Biochemist: How does an antibody grip a largely helical surface crowded with acidic side chains, with a few arginines and hydrophobic residues among them? Any charge it buries needs a partner to replace lost water. The target is a PucR C-terminal helix-turn-helix domain-containing protein from Actinomycetes.

Target sequence: MVAGPVVSDLLAATRSAGAAAAGLKACTAWPDAPRPVLADDLLPERAMAGDPAAREQLVEEIYRPLEEAGSALLETLSVYLEQASSLEGAARMLFVHPNTVRYRLRRVTDVTGWSPSDVRSAFTLRIALILGRLADANILP

Starting antibody Fv: VH: QVQLQESGPGLVKPSETLSLTCTVSGFSVSSYLWHWVRQAPGKGLEWLGVIFPDGDTDYNTPFTSRLTISVDTSKNQFSLKLSSVTAADTAVYYCARDYRSRLDHWGQGTLVTVSS VL: EIVLTQSPDFQSVTPKEKVTITCRASQSVGRVLHWYQQKPDQSPKLLIKHAKRLESGIPSRFSGSGSGTDFTLTINSLEAEDAATYYCQQSFSAIRTFGQGTKLEIK

Predicted complex (target, then binder):
Amino acid sequence: MVAGPVVSDLLAATRSAGAAAAGLKACTAWPDAPRPVLADDLLPERAMAGDPAAREQLVEEIYRPLEEAGSALLETLSVYLEQASSLEGAARMLFVHPNTVRYRLRRVTDVTGWSPSDVRSAFTLRIALILGRLADANILP
Amino acid sequence: QVQLQESGPGLVKPSETLSLTCTVSGFSVSSYLWHWVRQAPGKGLEWLGVIFPDGDTDYNTPFTSRLTISVDTSKNQFSLKLSSVTAADTAVYYCARDYRSRLDHWGQGTLVTVSS
Amino acid sequence: EIVLTQSPDFQSVTPKEKVTITCRASQSVGRVLHWYQQKPDQSPKLLIKHAKRLESGIPSRFSGSGSGTDFTLTINSLEAEDAATYYCQQSFSAIRTFGQGTKLEIK
């Protein structure tokens, strides 16, 4: 079941119902999703299924805030995810102490609310990084 | 469907420990970040702290020596302990869910009065 | 600590008017600033996320703008039910902070 919030006018109702409907379609792409699951927990699947609101949300709520917090967070997150979610691997590639990587990943969680150490969240963060880079290149539709 | 409910004593004596529990329904407590926020009568909102899924915490600076936030996954609860309370700690205490960096669900709040 | 200063502290307003509330941060918070509404004897409710994104279920008369240090909440054509206290809040820092609040009352 995918839930939207209660709304107070037609425009707000349309956005809530639209997110829930897109989430219902996208649920098939994640068979082990928890029940209930919120539409915003399905952002990667919604984005891949062609929901432009989901793509925009990933860029605006994950990529842009990380970019604004300083380039070290985006770079550290990108390297960490490429190093199979290894703190020590990321630290070696970035030439910093593992505690610096840990601190930066906590900052990613503070800023976005998505923890890089959680497997599902890491997938969401990876898709947001990709979409953000595509948006910077003016490639997103 | 997501509900947060604060519970605990409404009256606490000065110098003792204020202890509150937030019971979470609708979602697993291990899936999100959880916050405590308080509001003294007639005053604004004051952020107290947050607990992460791994049990790590961040506390607002004035509370670092007195505040403990913890989680009990078996009961789907998280809790607050504030030691050495004074009348200045009289407030409505809210628990809240951190959903993607913002506080999207709040408990009803519970008034705790610190008085002899 | 990032201090959020709201203006005005209090405003008496007439229904159907446009209302503007500001929030200034002591240092940049990017767009990681959120707005909450609190009606008397109620819990806060999220209105605007990430400076300008309307939370689902919130009426379209509410809007937000700004980034960095200067942010604005706008209520376009005030309704009587909008009488409440409004708070900005940043999650850019590990230590989250709220503005002091702006109370709106109906004339």
């Amino acid at each position: 079941m995918v839930a939207g919030p209660v709304v107070s006018d037609l425009l707000a109702a349309t956005r809530s119902a639209g997110a829930a409907a897109a989430g219902l379609k996208a649920c098939t792409a994640w068979p082990d999703a928890p029940r209930p699951v919120l539409a915003d927990d399905l952002l990667p699947e919604r984005a891949m299924a062609g929901d432009p609101a989901a793509r925009e949300q990933l860029v605006e709520e994950i990529y842009r805030p990380l970019e604004e917090a300083g380039s070290a967070l985006l770079e550290t997150l990108s390297v960490y995810l490429e190093q199979a979610s290894s703190l020590e691997g990321a630290a070696r590639m970035l030439f910093v102490h593992p505690n610096t990587v840990r601190y930066r990943l906590r900052r990613v969680t503070d800023v976005t609310g998505w923890s890089p150490s959680d497997v599902r969240s890491a997938f969401t963060l990876r898709i947001a990084l990709i979409l953000g880079r595509l948006a910077d290149a003016n490639i997103l539709p | 469907q997501v509900q947060l409910q604060e519970s605990g004593p409404g009256l606490v004596k000065p110098s003792e420990t204020l202890s509150l529990t937030c019971t979470v329904s609708g979602f697993s407590v291990s899936s999100y970040l959880w916050h405590w926020v308080r509001q003294a009568p007639g005053k604004g909102l004051e952020w107290l702290g947050v607990i992460f899924p791994d049990g790590d915490t961040d506390y607002n600076t004035p509370f670092t020596s007195r505040l403990t936030i913890s989680v009990d996954t078996s009961k789907n609860q998280f809790s607050l302990k504030l030691s050495s309370v004074t009348a200045a700690d009289t407030a409505v205490y809210y628990c809240a869910r951190d959903y993607r960096s913002r506080l999207d669900h709040w408990g009803q709040g519970t008034l705790v009065t610190v008085s002899s | 600590e990032i201090v959020l200063t709201q203006s005005p502290d209090f405003q008496s307003v007439t229904p159907k008017e446009k209302v503007t509330i500001t929030c200034r941060a002591s240092q940049s918070v990017g767009r990681v600033l959120h707005w909450y509404q609190q009606k008397p004897d109620q819990s806060p409710k999220l209105l605007i996320k990430h400076a300008k994104r309307l939370e689902s279920g919130i009426p379209s008369r509410f809007s937000g703008s700004g980034s960095g240090t200067d942010f604005t909440l706008t209520i376009n054509s005030l309704e009587a039910e909008d009488a409440a206290t409004y708070y900005c809040q940043q999650s850019f820092s590990a230590i989250r902070t709220f503005g002091q609040g702006t109370k709106l009352e109906i004339k």

Structural biologist: Every structure and outcome here is computed, not measured. Numbering is sequential along each chain, rather than by an antibody scheme.

Biochemist: Light-chain R96 forms a salt bridge with target D110. What does R96T do?

Structural biologist: Predicted stability stays about the same, so the starting design remains the current lead. Threonine makes no steady contact and a few other contacts lapse, but heavy-chain S101 gains a hydrogen bond to the target D110 backbone. The bridge seems dispensable.

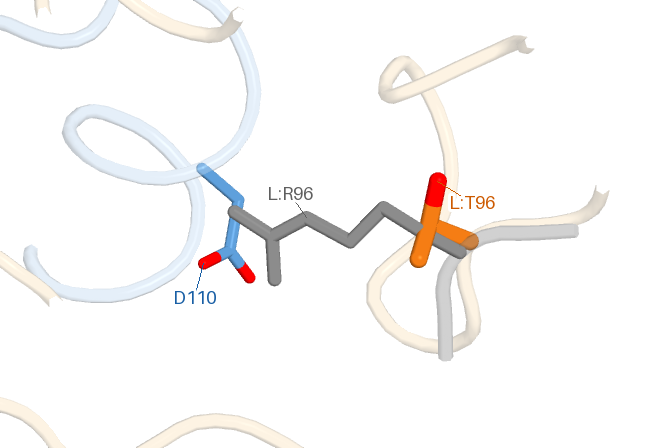
Light-chain R96T beside target D110, with the old side chain gray, the new one orange and target residues blue. The close-ups each come from a single predicted structure, whose polar contacts are dashed; the discussion ignores those that don't recur across predictions.

Biochemist: Heavy-chain F52 rests against target R106 and T109. What about F52E?

Structural biologist: It is computed to be neutral and is not kept. Glutamate loses the ring's packing and sits near the like-charged target D110, suggesting the ring contributes little.

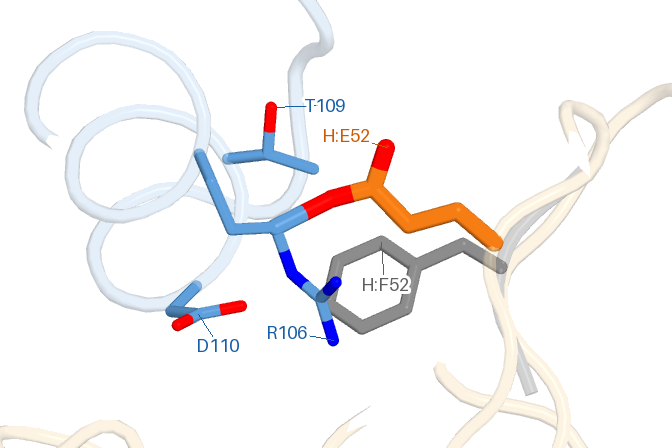
Heavy-chain F52E with target R106, T109 and D110.

Biochemist: Heavy-chain R102 and light-chain R53 pair with target E61, while light-chain R31 bridges target E60 and E68. How does heavy-chain R102K with light-chain R31Y+R53N fare?

Structural biologist: This mutant is predicted to destabilize the complex greatly, and no reliable binding arrangement emerges. Removing two positive charges beside a glutamate cluster is a plausible cause, though no single substitution can be blamed.

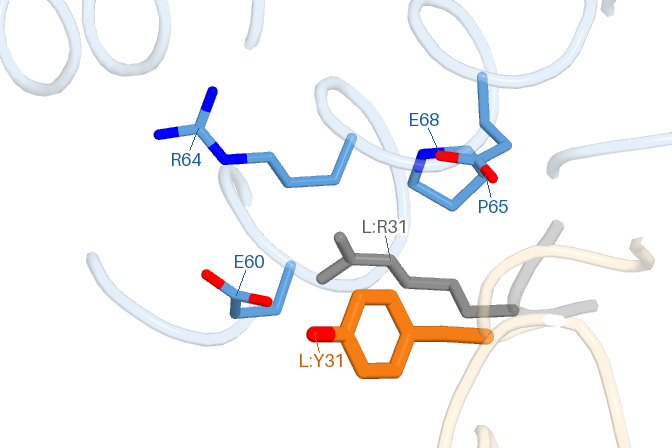
Light-chain R31Y with target E60, R64, P65 and E68.

Biochemist: In the heavy chain, Y32 grazes target D41, Y99 lies against target L38 and D40 and hydrogen-bonds to D41, and S101 touches target T112. What of Y32F+Y99L+S101Y?

Structural biologist: The combination is computed to be strongly unfavorable. Its placement is too uncertain to read contacts from. Losing the hydrogen bond from heavy-chain 99 or crowding position 101 could each contribute.

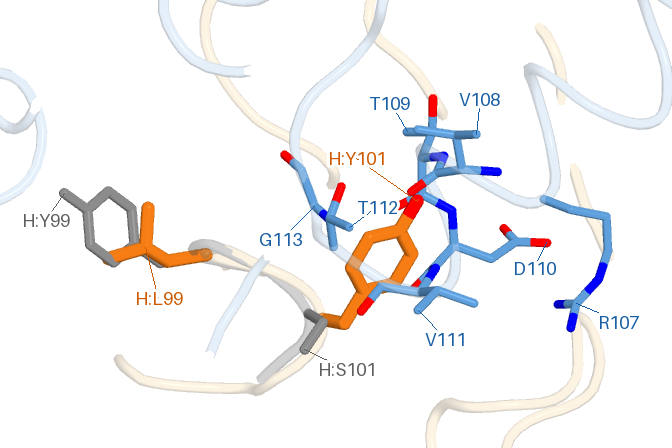
Heavy-chain S101Y+Y99L laid onto the earlier design's pose, with target R107 through G113.

Biochemist: And heavy-chain Y99W alone, replacing that tyrosine beside target L38, D40 and D41?

Structural biologist: It is predicted to destabilize the complex. Tryptophan keeps target L38 but loses the D40 contact and the D41 hydrogen bond. Tyrosine probably fits because it offers both a ring and a well-placed hydroxyl.

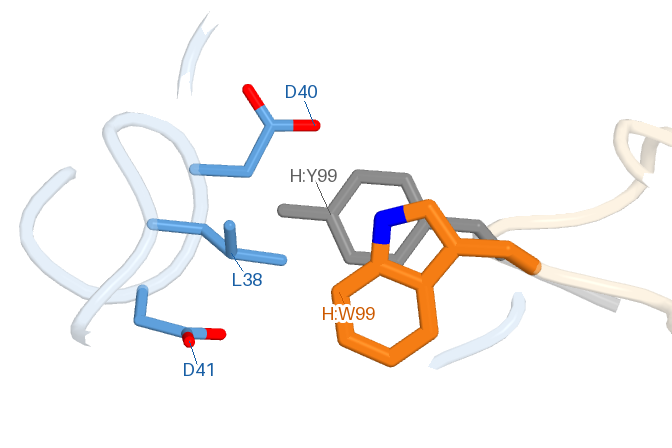
Heavy-chain Y99W with target L38, D40 and D41.

Biochemist: Take heavy-chain R102K with light-chain R31K+F92Y. The arginines pair with target E61, E60 and E68; the phenylalanine meets target A69 and has a backbone hydrogen bond to R107.

Structural biologist: The computed effect is unfavorable. Heavy-chain K102 has no steady partner, and light-chain K31 keeps only target E60. Light-chain Y92 adds a hydrogen bond to the target A69 backbone. Lysine may lack arginine's reach and multiple hydrogen bonds, but these substitutions are not separated.

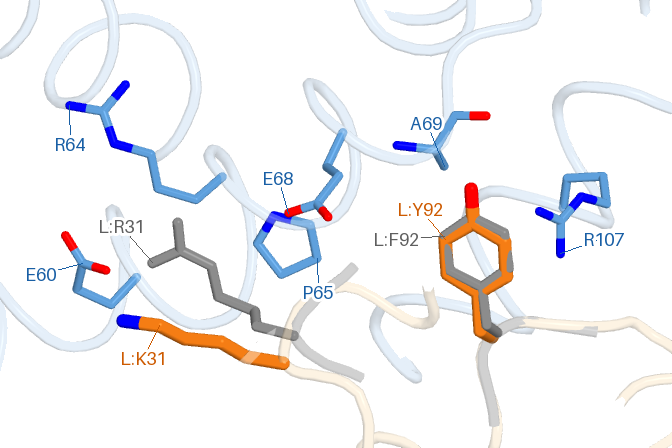
Light-chain F92Y+R31K with target E60, E68, A69 and R107.

Biochemist: Light-chain A94 only skims target R107 and D110. What happens with A94I?

Structural biologist: No real change is predicted, so the starting design still leads. Isoleucine reaches target Y103 and R107, while heavy-chain Y99 loses its hydrogen bond to target D41. Gains and losses may cancel.

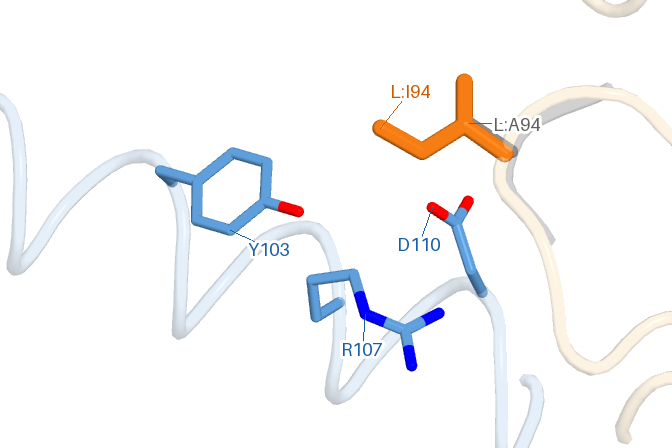
Light-chain A94I with target Y103, R107 and D110.

Biochemist: Heavy-chain L33 sits against target T109. How about L33R?

Structural biologist: It is predicted to stabilize the complex and becomes the current lead. Arginine takes over the target D110 salt bridge from light-chain R96, and heavy-chain S101 hydrogen-bonds to that aspartate's backbone. In this setting, a long hydrogen-bond donor may suit the polar surroundings better than leucine.

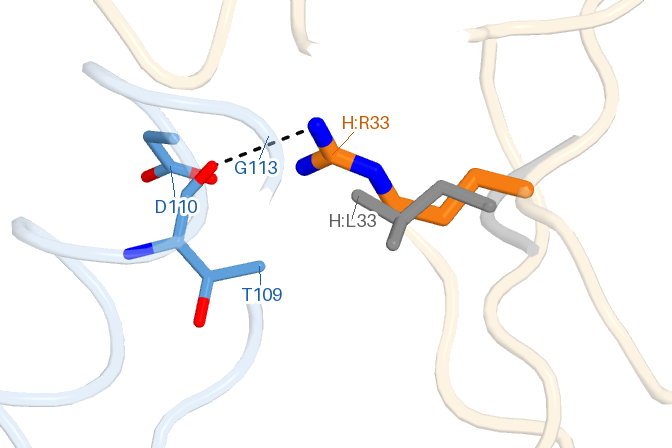
Heavy-chain L33R with target T109, D110 and G113.

Biochemist: With heavy-chain S101 now bonded to the target D110 backbone, what does S101R do?

Structural biologist: The substitution is computed to be highly unfavorable, leaving no dependable pose. Like the earlier tyrosine, arginine is probably too bulky here, however acidic the wider surface.

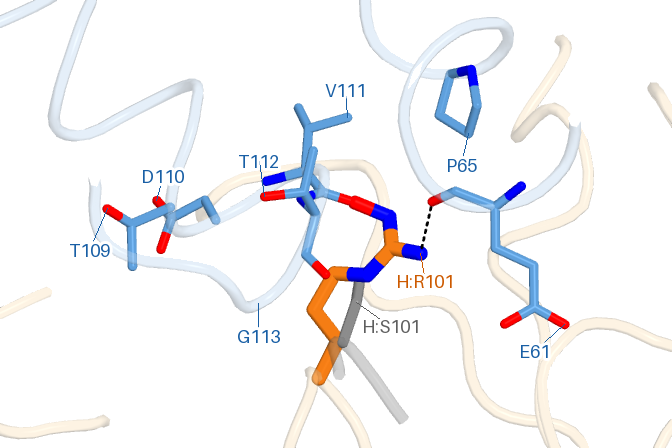
Heavy-chain S101R with target E61, P65 and T109 through G113.

Biochemist: Heavy-chain G26 hardly reaches target P36. And G26D?

Structural biologist: Predicted stability is essentially unchanged, and glycine stays. Aspartate remains just as peripheral, and heavy-chain F27 slips off target L38, so this edge seems to matter little.

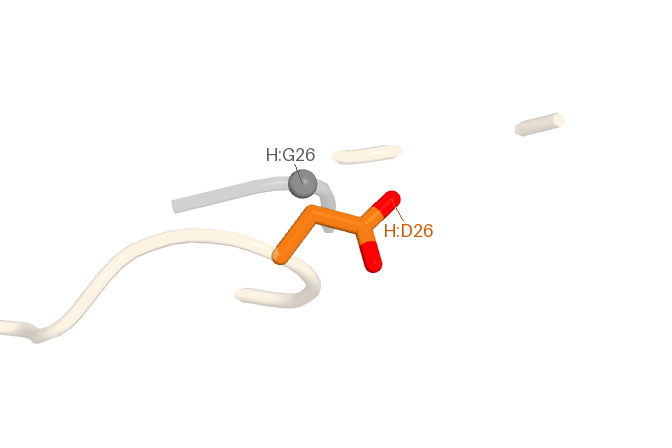
Heavy-chain G26D, with no target residue close enough to draw.

Biochemist: What about heavy-chain S101T, again replacing the serine bonded to the target D110 backbone?

Structural biologist: This mutant is computed to be favorable and takes over as the current lead. Threonine trades that bond for packing against target T112, and heavy-chain R33 loses its salt bridge. One extra methyl group plausibly fills a space too small for arginine or tyrosine.

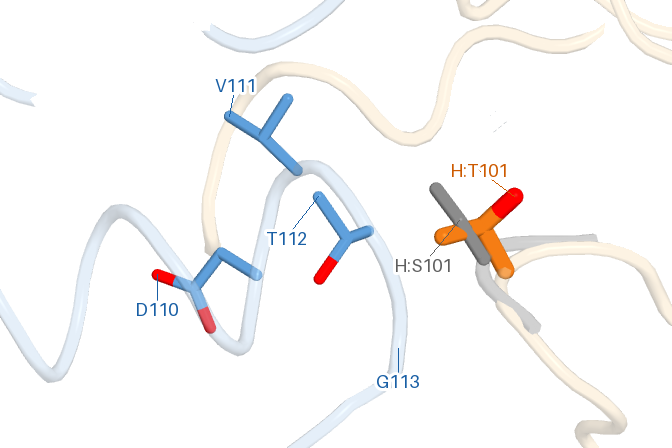
Heavy-chain S101T with target D110, V111, T112 and G113.

Biochemist: Heavy-chain F52 now leans only on target R106. What does F52L give?

Structural biologist: A neutral prediction, so the current lead stands. Leucine scarcely meets target R106, while light-chain R53 gains a bridge to target E56. Again the ring appears optional.

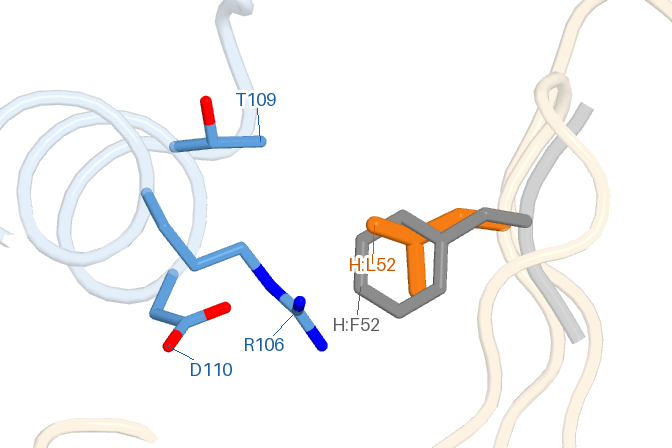
Heavy-chain F52L with target R106, T109 and D110.

Biochemist: Consider heavy-chain R33L+F52L with light-chain S93G. The arginine now merely brushes target T109, D110 and G113, the phenylalanine contacts R106, and the serine grazes R107.

Structural biologist: Computed stability is about level, and the mutant is set aside. Heavy-chain L52 contacts target R106; the other two new residues make only marginal contact. Light-chain R96 regains target D110, which may offset losing the heavy-chain arginine.

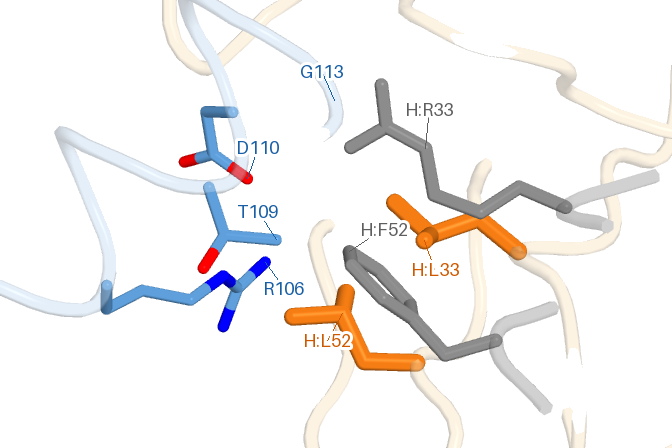
Heavy-chain F52L+R33L with target R106, T109, D110 and G113.

Biochemist: And heavy-chain F52L, at that target R106 contact, with light-chain S91N+A94P, where both old residues skim target D110?

Structural biologist: They are predicted to make little difference and are not adopted. All three new side chains stay at the fringe of contact, which may explain the tolerance, although light-chain F92 picks up target V111.

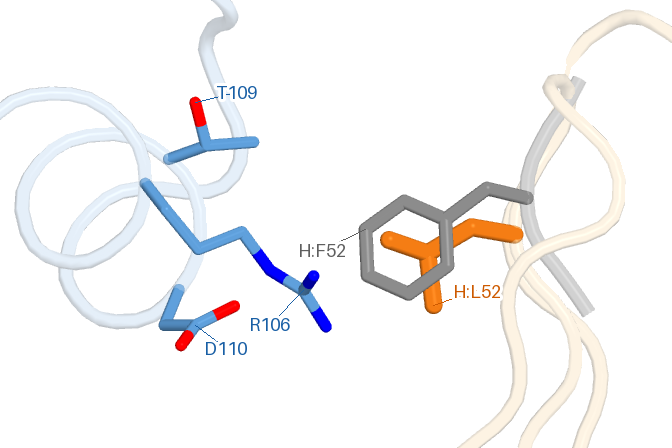
Heavy-chain F52L in this mutant, with target R106, T109 and D110.

Biochemist: Light-chain R53 lies along target Q57 and pairs with E61. How does R53K compare?

Structural biologist: It comes out about equal in the prediction, and arginine stays. Lysine holds no steady contact, so the contacts do not explain why nothing is lost overall.

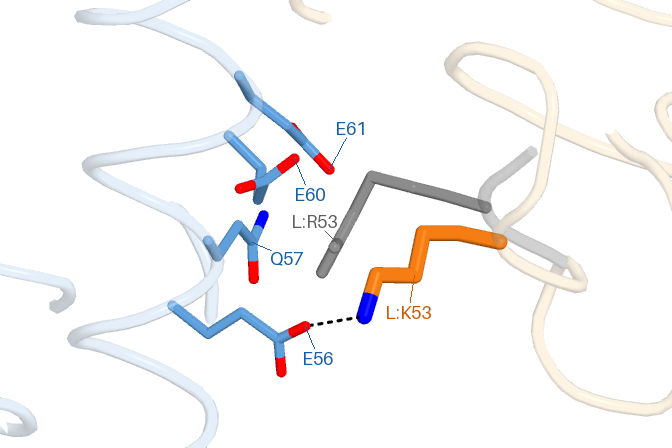
Light-chain R53K with target E56, Q57, E60 and E61.

Biochemist: What of heavy-chain F27Y+R33S+R100H? F27 touches target L38 and R33 is marginal. R100 bridges target D41, bonds to the G113 backbone and lies against W114.

Structural biologist: Together they are predicted to destabilize the complex. Tyrosine shifts to target P36, serine has no steady partner, and histidine keeps target G113 and W114 but loses D41. That missing salt bridge is a likely contributor, though it is not isolated.

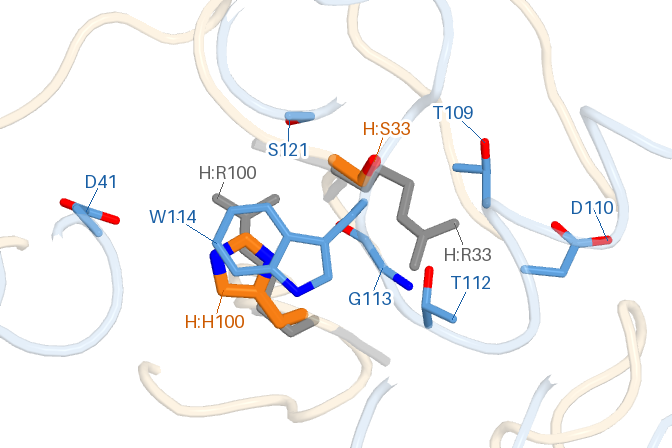
Heavy-chain R100H+R33S with target D41, T109, D110, G113 and W114.

Biochemist: How about heavy-chain F52L with light-chain G30A+S93G? The phenylalanine contacts target R106, while the glycine and serine just brush target E68 and R107, respectively.

Structural biologist: This mutant is predicted to stabilize the complex and becomes the current lead. Leucine keeps target R106, the new glycine stays marginal, and alanine nestles against target P65 and E68. Light-chain S28 gains a hydrogen bond to target E68 and light-chain R31 a bridge to target E56, while heavy-chain R102 releases target E61. The alanine may help seat its loop, but only the combination can be credited.

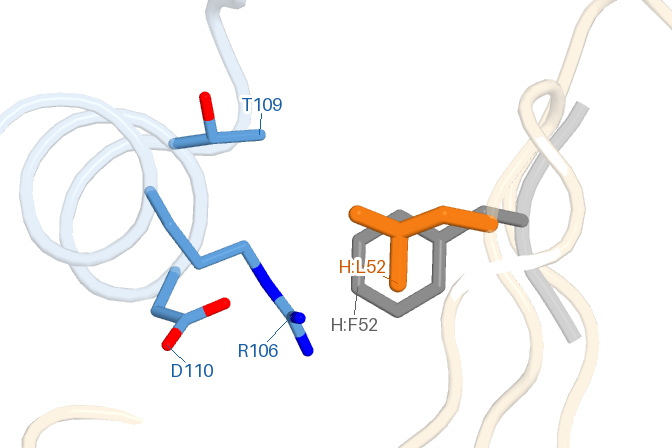
Heavy-chain F52L within this combination, beside target R106, T109 and D110.

Biochemist: Which design is best overall?

Structural biologist: That one, carrying heavy-chain L33R+F52L+S101T and light-chain G30A+S93G. It is computed to be far more favorable than the start, with a confidently predicted interface.

Final sequence: VH: QVQLQESGPGLVKPSETLSLTCTVSGFSVSSYRWHWVRQAPGKGLEWLGVILPDGDTDYNTPFTSRLTISVDTSKNQFSLKLSSVTAADTAVYYCARDYRTRLDHWGQGTLVTVSS VL: EIVLTQSPDFQSVTPKEKVTITCRASQSVARVLHWYQQKPDQSPKLLIKHAKRLESGIPSRFSGSGSGTDFTLTINSLEAEDAATYYCQQSFGAIRTFGQGTKLEIK

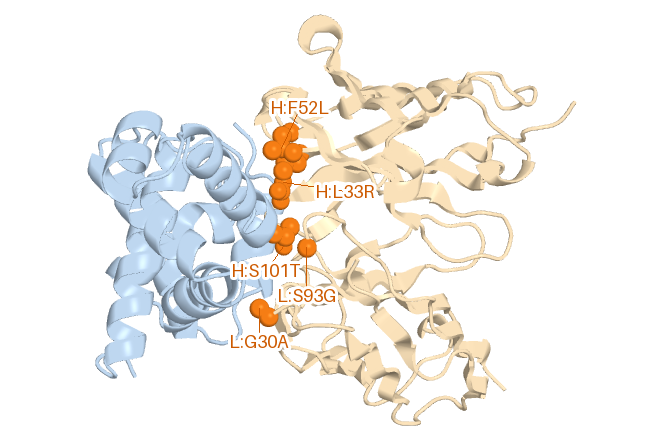
The whole final complex, target pale blue and binder pale orange, with side chains that differ from the start as orange spheres.

Biochemist: So what does this target want from a binder?

Structural biologist: The predictions favor arginines facing its acidic patches: heavy-chain R100 at target D41, heavy-chain R102 at target D40 and light-chain R31 at target E56 and E60. Light-chain 53 accepts arginine or lysine. Heavy-chain D56 and D58 pair with target R106, though neither is varied.

They also favor tyrosine at heavy-chain 99 for target L38, D40 and D41, and compact threonine at heavy-chain 101 against target T112. Light-chain A30, V32 and F92 supply nonpolar contact around target P65. Arginine at heavy-chain 33, which ends up bonded to the target T109 backbone, seems to help depending on context, while heavy-chain 52 is permissive.

The predictions argue against bulk at heavy-chain 101, tryptophan at heavy-chain 99, and replacing several acid-facing arginines at once, even when the charge is kept.